The binder covers a largely nonpolar patch on a Rieske domain-containing protein from the Terrabacteria group, formed by several loops, a helical stretch and neighbouring strands. The binder is an antibody Fv, and every structure and every verdict on its binding here comes from computation, not experiment.

Target sequence: MSWTKVLSVDSLAPGARQVVKVGENSILLINNNGQFHAVGNRCPHLKLSMTKGQITEDGAIVCPWHRSSFDLCSGAVKDWITWPPVVNKAMAAVSQPQALPVYPLRIEDGSIWIDA

Starting binder: VH: QVQLPESGPRLVKPSETLSLTCSVSGESIDDGGYMWTWIRQHPGKGLEWIGNIFYFGLTIYSPSLKTRLTISIDTSKNQFYLRLNSATAADTAVYYCARSAFRMNENQAASYVMDVWGQGTTVTVSS VL: DIVMTQSPLSLPVTPGEPASISCRSSQSLLYSDGGYYLDWYLQKPGQSPQLLIYLASNRFSGVPDRFSGSGSGTYFTLKISRVEAEDVGVYYCMQTVELPLTFGQGTKVEIK

Computed backbone of the complex, before any changes:
């Protein structure tokens, strides 16, 4: 694991997000009202993109596909496969809840650095 | 353009296995945004849902058919399959394959909907 | 099983006039997300079915705006504001809220 410069901090405005790649990792950078997060861009369930995931008032990101939700700070599962009807039950029966990866993030000299 | 031609024997004897292939062209079958679906239409009747499969092999079956039913997928051939054991005359139908796609609306409600259908193939179960 | 009952089963129409098809379910199609999980399909003569409406009221891409869906709970309606000759065929409603997924028996729309 090593620190990689990935983006200028000024290019990620409040409320904005951007996908970056560090090695083989697809990472979603989020500026949540001045708080920066780096999380896995692939939902743990089907590895589908988290890019359009909504952020809740209590600081979770919700997978747009099947509405698993994860704490932005820890990546801990809050809800697992709650949607849509029928499909959610079939998928939950054969899967174990998995946390969303969270990457250490540092801002130095106007740049965002990630330890991935 | 995505196409889903069905193929397989058009005549099946009672007690034998009904086997069909859906060949997907114009896109890759290994997309997590899709389920791959079998539907049938009985003579003079409406549509009946049979089951779905995801590219990674998870199936959802009609409970009334589940004990005789196997749906499988081969992503390397871009195909998915229907096997229905112990066929009877009641299994005579036009069989369709379909793509069930995840669709989101303006209010971020979403569902899987059958947005692409095959042409259908008639299978007759008769002595 | 959720039984889907369509009315009428046969609907003769005159081009240029409105048409309406109803679909009644034996149980509510509401899910905890506030959505009604009912879709409408059209099977034109000699063709495979095609999607018209999903989640009760959402018109699928490329479907003409003369088609609209509405309803809630156990009662849903598909309307055609001005029927065209190309709208003939069998219309099916389908619920996706509970296994098994079930269709209505169909409404055949044909020109008088």
């Amino acid at each position: 694991m090593s620190w990689t410069k990935v983006l200028s901090v000024d290019s990620l405005a409040p409320g904005a997000r951007q996908v970056v790649k560090v090695g083989e990792n697809s990472i979603l950078l989020i500026n949540n009202n001045g708080q920066f997060h780096a999380v896995g861009n692939r939902c743990p369930h089907l590895k589908l993109s988290m890019t359009k995931g909504q952020i809740t008032e209590d600081g979770a990101i919700v997978c747009p596909w099947h509405r698993s939700s994860f704490d932005l700070c820890s990546g801990a599962v809050k809800d697992w496969i709650t949607w849509p009807p029928v499909v959610n039950k079939a998928m939950a029966a054969v899967s174990q809840p998995q946390a969303l990866p969270v990457y250490p993030l540092r801002i130095e000299d106007g740049s965002i650095w990630i330890d991935a | 353009q995505v196409q889903l031609p069905e193929s397989g024997p058009r005549l099946v004897k009672p007690s034998e296995t009904l086997s069909l292939t859906c060949s997907v062209s114009g896109e890759s079958i290994d997309d997590g945004g899709y389920m791959w679906t079998w539907i049938r239409q009985h003579p003079g009747k409406g549509l009946e849902w049979i089951g779905n499969i995801f590219y990674f092999g998870l199936t959802i079956y009609s409970p009334s058919l589940k004990t005789r039913l196997t749906i499988s997928i081969d992503t390397s051939k871009n195909q998915f399959y229907l096997r229905l054991n112990s066929a009877t005359a009641a299994d005579t139908a036009v069989y369709y394959c379909a793509r069930s796609a995840f669709r989101m609306n303006e209010n971020q409600a979403a569902s899987y909907v059958m947005d692409v259908w095959g042409q259908g193939t008639t299978v007759t179960v008769s002595s | 099983d959720i039984v889907m009952t369509q009315s009428p089963l046969s609907l003769p129409v005159t081009p240029g006039e409105p048409a309406s098809i109803s679909c009644r379910s034996s149980q509510s199609l509401l899910y905890s997300d506030g959505g009604y999980y009912l879709d409408w399909y059209l099977q034109k003569p000699g063709q495979s079915p095609q999607l018209l409406i999903y989640l009760a009221s959402n018109r699928f891409s490329g479907v003409p705006d003369r088609f609209s869906g509405s309803g809630s709970g156990t009662y849903f309606t598909l309307k055609i504001s001005r029927v065209e000759a190309e709208d003939v065929g069998v219309y099916y409603c389908m619920q996706t809220v509970e296994l098994p997924l079930t269709f209505g028996q169909g409404t055949k729309v044909e020109i008088k």

Numbering runs sequentially along each chain, without an antibody numbering scheme. Binder residues are marked HC (heavy chain) or LC (light chain), and unmarked residues belong to the target. Each design is made from and compared with the parent, the best design so far.

## HC 55 and 112, LC 37 and 98

What happens on changing HC tyrosine 55 to arginine, HC tyrosine 112 to valine, LC tyrosine 37 to aspartate and LC glutamate 98 to glutamine?

The design is less likely to bind, by the model, and cannot be placed reliably on the target. In the parent, HC Tyr112 hydrogen-bonds to His66 and lies against Pro84 and Val87, while LC Tyr37 hydrogen-bonds to Trp83 and rests on Pro85. HC Tyr55 only grazes Leu46, as LC Glu98 does Val86. Losing the two well-engaged rings is the likeliest cause, though no mutation is isolated. The parent stays.

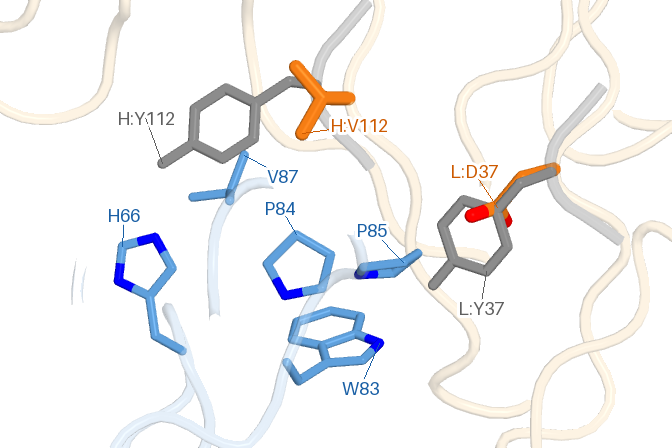
HC tyrosine 112 to valine and LC tyrosine 37 to aspartate, overlaid on the parent's pose, with old side chains gray, new ones orange, and target His66, Trp83, Pro84, Pro85 and Val87 blue. Dashes in these pictures mark polar contacts in a single prediction; the discussion ignores those that don't recur across predictions.

## HC 32, LC 37, 96 and 99

How does the binder fare with HC glycine 32 to tryptophan, LC tyrosine 37 to asparagine, LC threonine 96 to serine and LC leucine 99 to phenylalanine?

It is less likely to bind, by the model, again with no dependable pose. The parent's HC Gly32 skims Leu46 and Leu48, LC Thr96 skims Pro85 and Val86, and LC Leu99 sits against Val86. The new rings may crowd these spots, and asparagine probably cannot replace LC Tyr37 on Trp83 and Pro85. Blame cannot be assigned, and all four mutations are dropped.

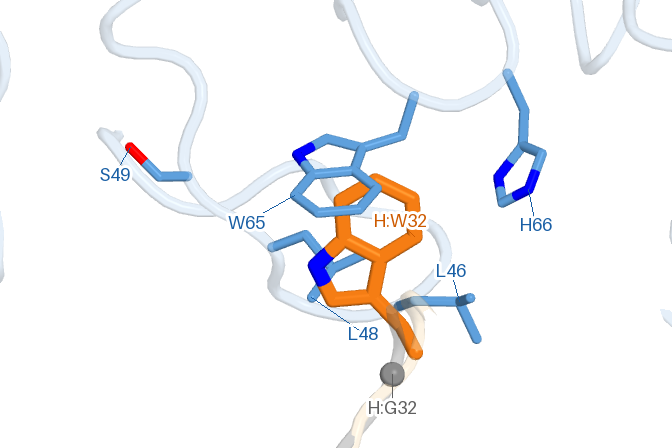
HC glycine 32 to tryptophan, overlaid on the parent's pose near target Leu46, Leu48, Trp65 and His66.

## HC 60

What does HC isoleucine 60 to tryptophan do on its own?

By the model, binding becomes less likely, and no trustworthy pose emerges. HC Ile60, in CDR-H2, nestles against Val86, Val87 and Ala90. Tryptophan is also hydrophobic, so its size and rigid shape are the probable trouble. Isoleucine stays.

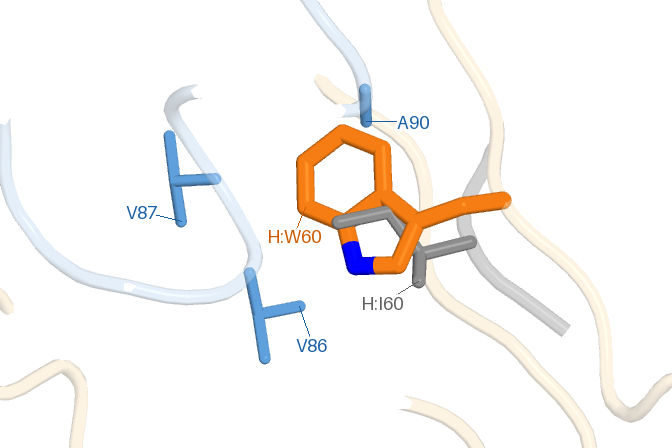
HC isoleucine 60 to tryptophan beside target Val86, Val87 and Ala90.

## HC 104

What follows from HC methionine 104 to isoleucine?

The design is about as likely to bind as the parent, by the model. In CDR-H3, the methionine only brushes Pro64, whereas the isoleucine lies against Trp83. A new nonpolar contact evidently need not bring a gain, and the mutation is not kept.

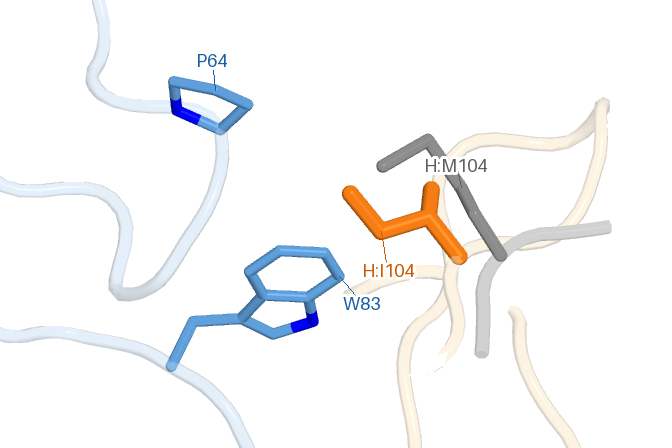
HC methionine 104 to isoleucine with target Pro64 and Trp83.

## HC 33

What is the effect of HC glycine 33 to aspartate?

The modelled likelihood of binding hardly changes. Both residues, in CDR-H1, make only glancing contact with Trp65, but the pose shifts. HC Phe56 trades Leu46 for Met91, HC Phe102 trades Trp83 for His66, and HC Tyr112 loses its hydrogen bond to His66. These changes may offset one another. The parent stays.

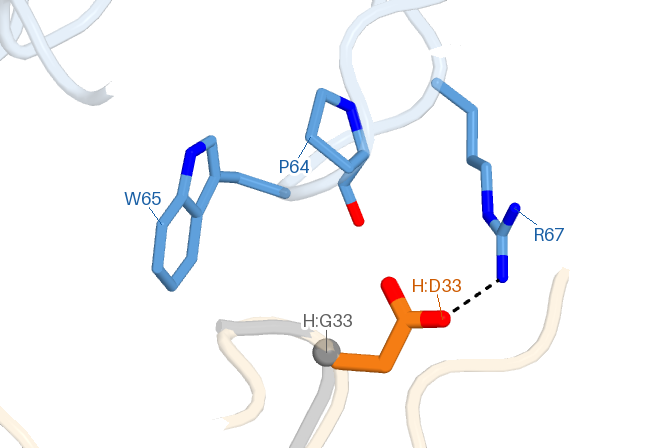
HC glycine 33 to aspartate near target Pro64, Trp65 and Arg67, with the old binder overlaid on the new pose.

## HC 111

What comes of HC serine 111 to alanine?

This design is far more likely to bind, by the model, and becomes the parent. The serine has no consistent contact with the target, and the alanine just reaches Trp83. Next door, HC Tyr112 leaves Val87 and settles against Trp83, while LC Asp33 loses both its hydrogen bond and its packing with that tryptophan.

The alanine's own contact seems too small to explain so large a gain. Removing the hydroxyl may let CDR-H3 adopt a shape that fits Trp83 better.

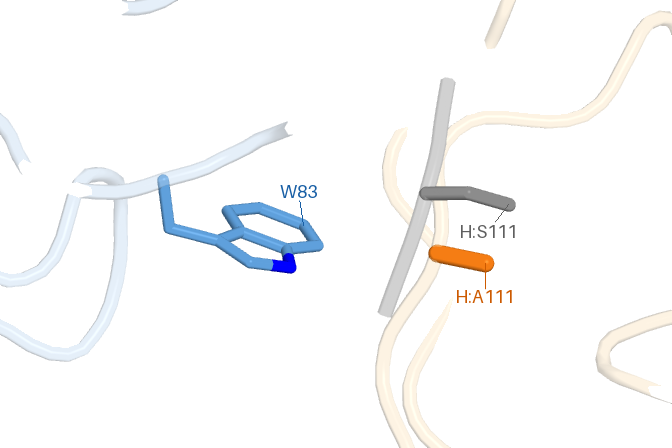
HC serine 111 to alanine beside target Trp83.

## HC 32

How does HC glycine 32 to proline compare?

Binding is more likely, by the model, and the proline is carried forward. Glycine scarcely reaches Leu48, but the proline ring sits against it. Proline offers a compact nonpolar surface and restricts a backbone that glycine leaves flexible, and either property could help.

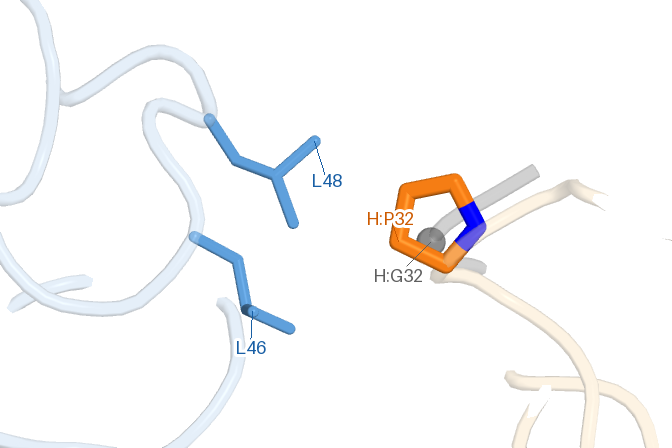
HC glycine 32 to proline near target Leu46 and Leu48.

## HC 32, 56, 60 and 102

What results from combining HC proline 32 to leucine, HC phenylalanine 56 to tyrosine, HC isoleucine 60 to leucine and HC phenylalanine 102 to valine?

By the model, the design is neither more nor less likely to bind. HC Leu32 adds Leu46 to the Leu48 contact, and HC Tyr56 stays on Leu46. HC Leu60 keeps Val87 but exchanges Ala90 for Val86, and HC Val102 keeps Trp65 but loses Trp83.

Elsewhere, HC Asn107 meets Lys52, and HC Gln108 swaps a hydrogen bond to Gln54 for contact with Pro64 and Arg67. HC Ala110 leaves Trp83, and LC Tyr31 loses its bond to Asn88. These mostly nonpolar swaps seem tolerated as a set, though gains could mask losses. None is kept.

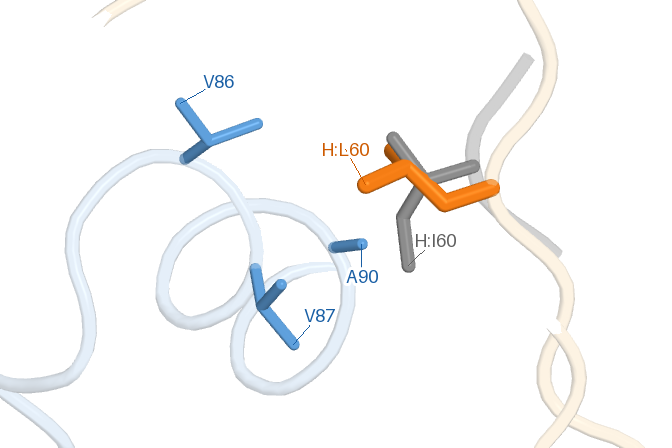
HC isoleucine 60 to leucine beside target Val86, Val87 and Ala90.

## LC 31

What happens with LC tyrosine 31 to phenylalanine?

The chance of binding is much the same, by the model. In CDR-L1, the tyrosine hydrogen-bonds to Asn88 and the backbone of Thr82, and its ring rests on Trp83 and Pro85. Phenylalanine keeps the ring contacts and loses the bonds. They appear to add little, perhaps because water can satisfy the same groups. The parent stays.

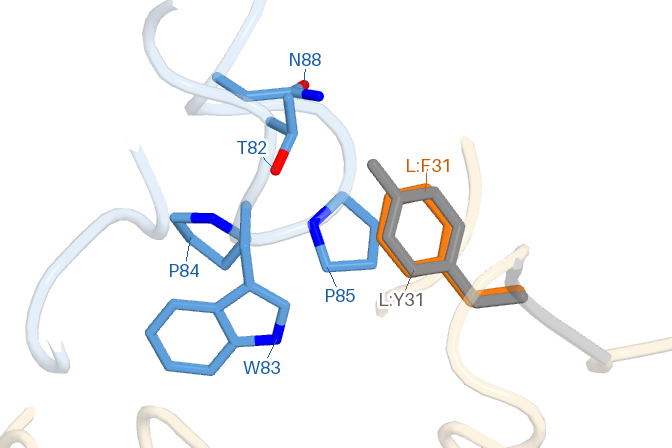
LC tyrosine 31 to phenylalanine among target Thr82, Trp83, Pro84, Pro85 and Asn88.

## HC 33 again

Where does HC glycine 33 to asparagine lead?

It leaves the design about as likely to bind, by the model. Asparagine lies against Trp65, which glycine only grazes. As with aspartate, a small polar side chain seems to fit here without helping by itself, and the parent is unchanged.

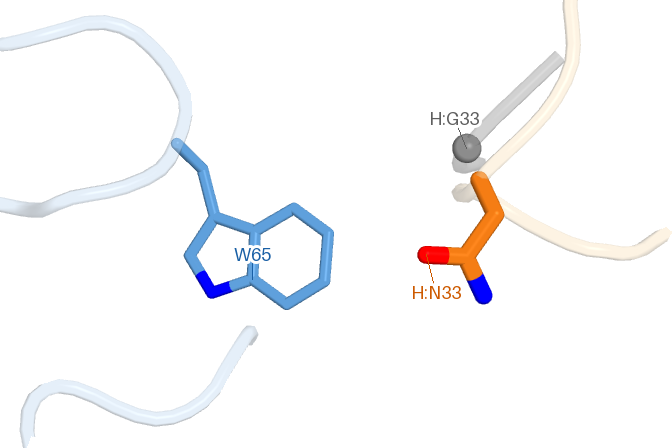
HC glycine 33 to asparagine beside target Trp65.

## HC 102

What does HC phenylalanine 102 to arginine bring?

The model makes this design less likely to bind. Arginine keeps phenylalanine's contacts with Trp65 and Trp83 and adds a hydrogen bond to the backbone of Pro64, while HC Gln108 loses its bond to Gln54. Placing a charge among these rings may cost more than the new bond repays in this parent, but the contacts do not settle it. Phenylalanine stays.

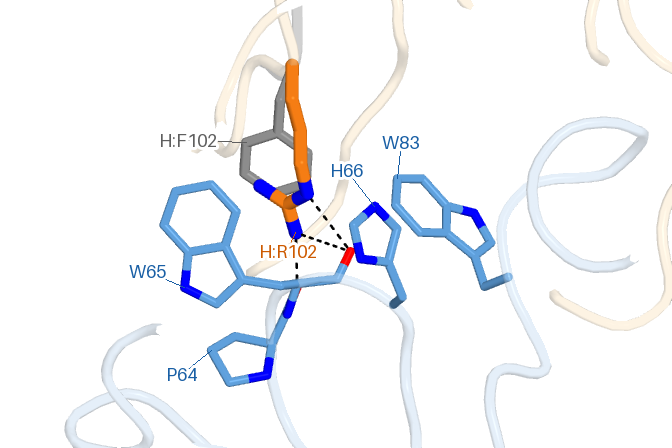
HC phenylalanine 102 to arginine with target Pro64, Trp65, His66 and Trp83.

## HC 102, 108 and 112, LC 96

What if HC phenylalanine 102 to tryptophan, HC glutamine 108 to tyrosine, HC tyrosine 112 to serine and LC threonine 96 to methionine are made together?

The result is less likely to bind, by the model. HC Trp102 extends to His66 and Pro84 while keeping Trp65 and Trp83. HC Tyr108 gives up the bond to Gln54 and meets Pro64, and LC Met96 reaches Pro84. HC Met104 and HC Ala109 gain Trp65, and the latter also forms a backbone hydrogen bond with Pro64.

However, HC Ser112 loses the tyrosine's bond to His66 and its contact with Pro84, and only brushes Trp83, which HC Ala110 also leaves. The missing tyrosine is a plausible but unproven cause. The set is dropped.

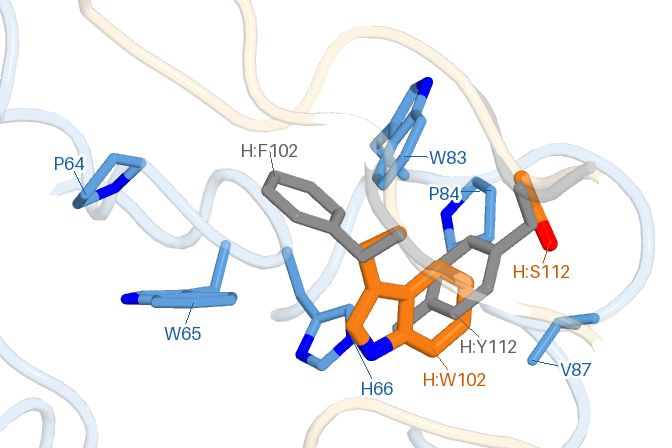
HC phenylalanine 102 to tryptophan and HC tyrosine 112 to serine among target Pro64, Trp65, His66, Trp83, Pro84 and Val87.

## LC 96

How does LC threonine 96 to asparagine fare?

Binding is less likely, by the model. Both residues, in CDR-L3, only skim Pro85 and Val86, and the one other change is that HC Met104 gains contact with Pro64. The contacts do not explain the decline. Threonine stays.

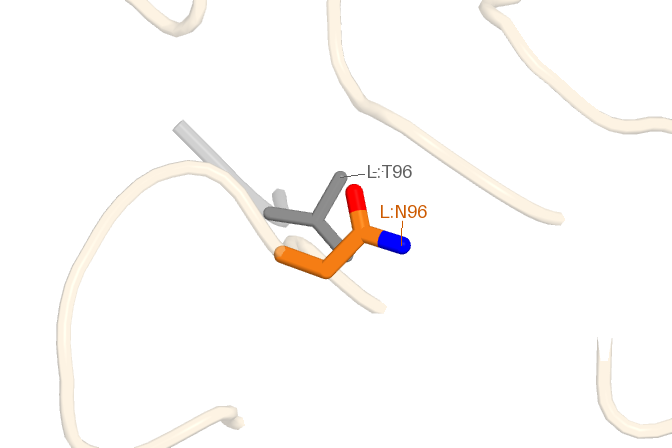
A close-up of LC threonine 96 to asparagine, with no target residue near enough to be drawn.

## HC 33, 35 and 102, LC 96

What is the joint effect of HC glycine 33 to asparagine, HC methionine 35 to tyrosine, HC phenylalanine 102 to arginine and LC threonine 96 to aspartate?

The design is more likely to bind, by the model, and all four mutations are kept. HC Asn33 lies against Trp65, and HC Tyr35 takes over the methionine's contact with Val87. HC Arg102 bonds to the Pro64 backbone and keeps Trp65 but leaves Trp83. LC Asp96, like threonine, only skims Pro85 and Val86. HC Pro32 now also reaches Trp65, and LC Leu101 meets Val86.

Alone, the asparagine is neutral and the arginine unfavorable, while the other two are never tested singly. The gain can therefore be credited only to the combination.

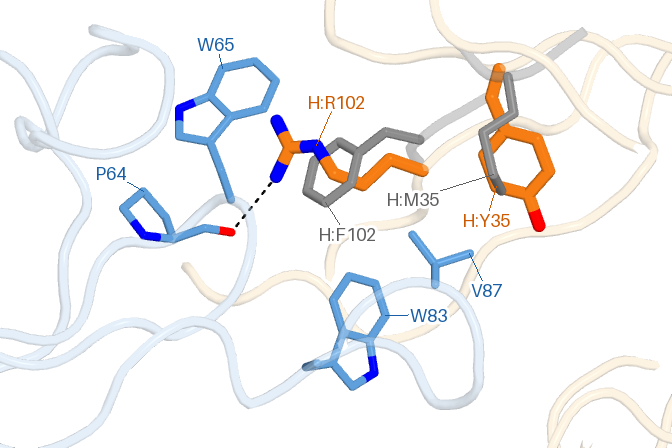
HC phenylalanine 102 to arginine and HC methionine 35 to tyrosine with target Pro64, Trp65, Trp83 and Val87.

## What the target wants

That last design is the best overall. It carries HC Pro32, HC Asn33, HC Tyr35, HC Arg102, HC Ala111 and LC Asp96. By the model it is far more likely to bind than the starting binder, though its interface is predicted with only moderate confidence.

Final binder: VH: QVQLPESGPRLVKPSETLSLTCSVSGESIDDPNYYWTWIRQHPGKGLEWIGNIFYFGLTIYSPSLKTRLTISIDTSKNQFYLRLNSATAADTAVYYCARSARRMNENQAAAYVMDVWGQGTTVTVSS VL: DIVMTQSPLSLPVTPGEPASISCRSSQSLLYSDGGYYLDWYLQKPGQSPQLLIYLASNRFSGVPDRFSGSGSGTYFTLKISRVEAEDVGVYYCMQDVELPLTFGQGTKVEIK

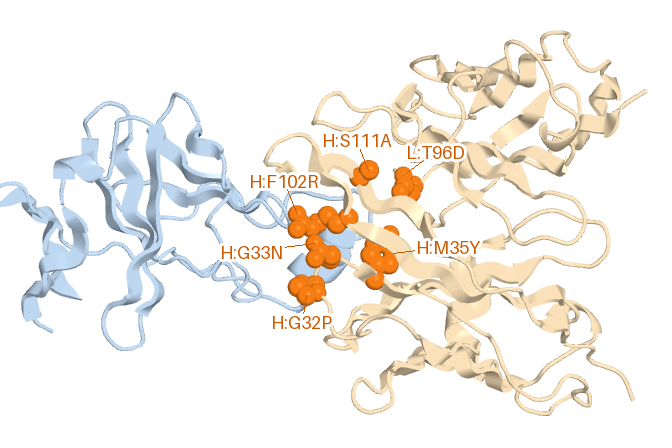
The whole final complex, with the target pale blue, the binder pale orange and side chains that differ from the start as orange spheres.

The predictions favor aromatic rings around Trp83, Pro84 and Pro85, supplied by HC Tyr112, LC Tyr37 and LC Tyr31, the last of which can spare its hydroxyl. The clearest single gains come from compact nonpolar residues: alanine at HC 111 near Trp83, and proline at HC 32 against Leu48.

The stretch from Val86 to Val94 is met by aliphatic side chains at HC 58, HC 60, LC 99 and LC 101, and by rings at HC 35 and HC 54. Trp65 is flanked by HC 32, 33 and 102, where arginine is favored only in combination. In the final model, LC Asp33 also forms a salt bridge with Arg67, whose value is untested.

The predictions argue against tryptophan at HC 60 and asparagine at LC 96. Less certainly, since these changes come only in groups, they argue against shrinking HC Tyr112 or LC Tyr37. An added contact or hydrogen bond is not enough by itself to improve predicted binding.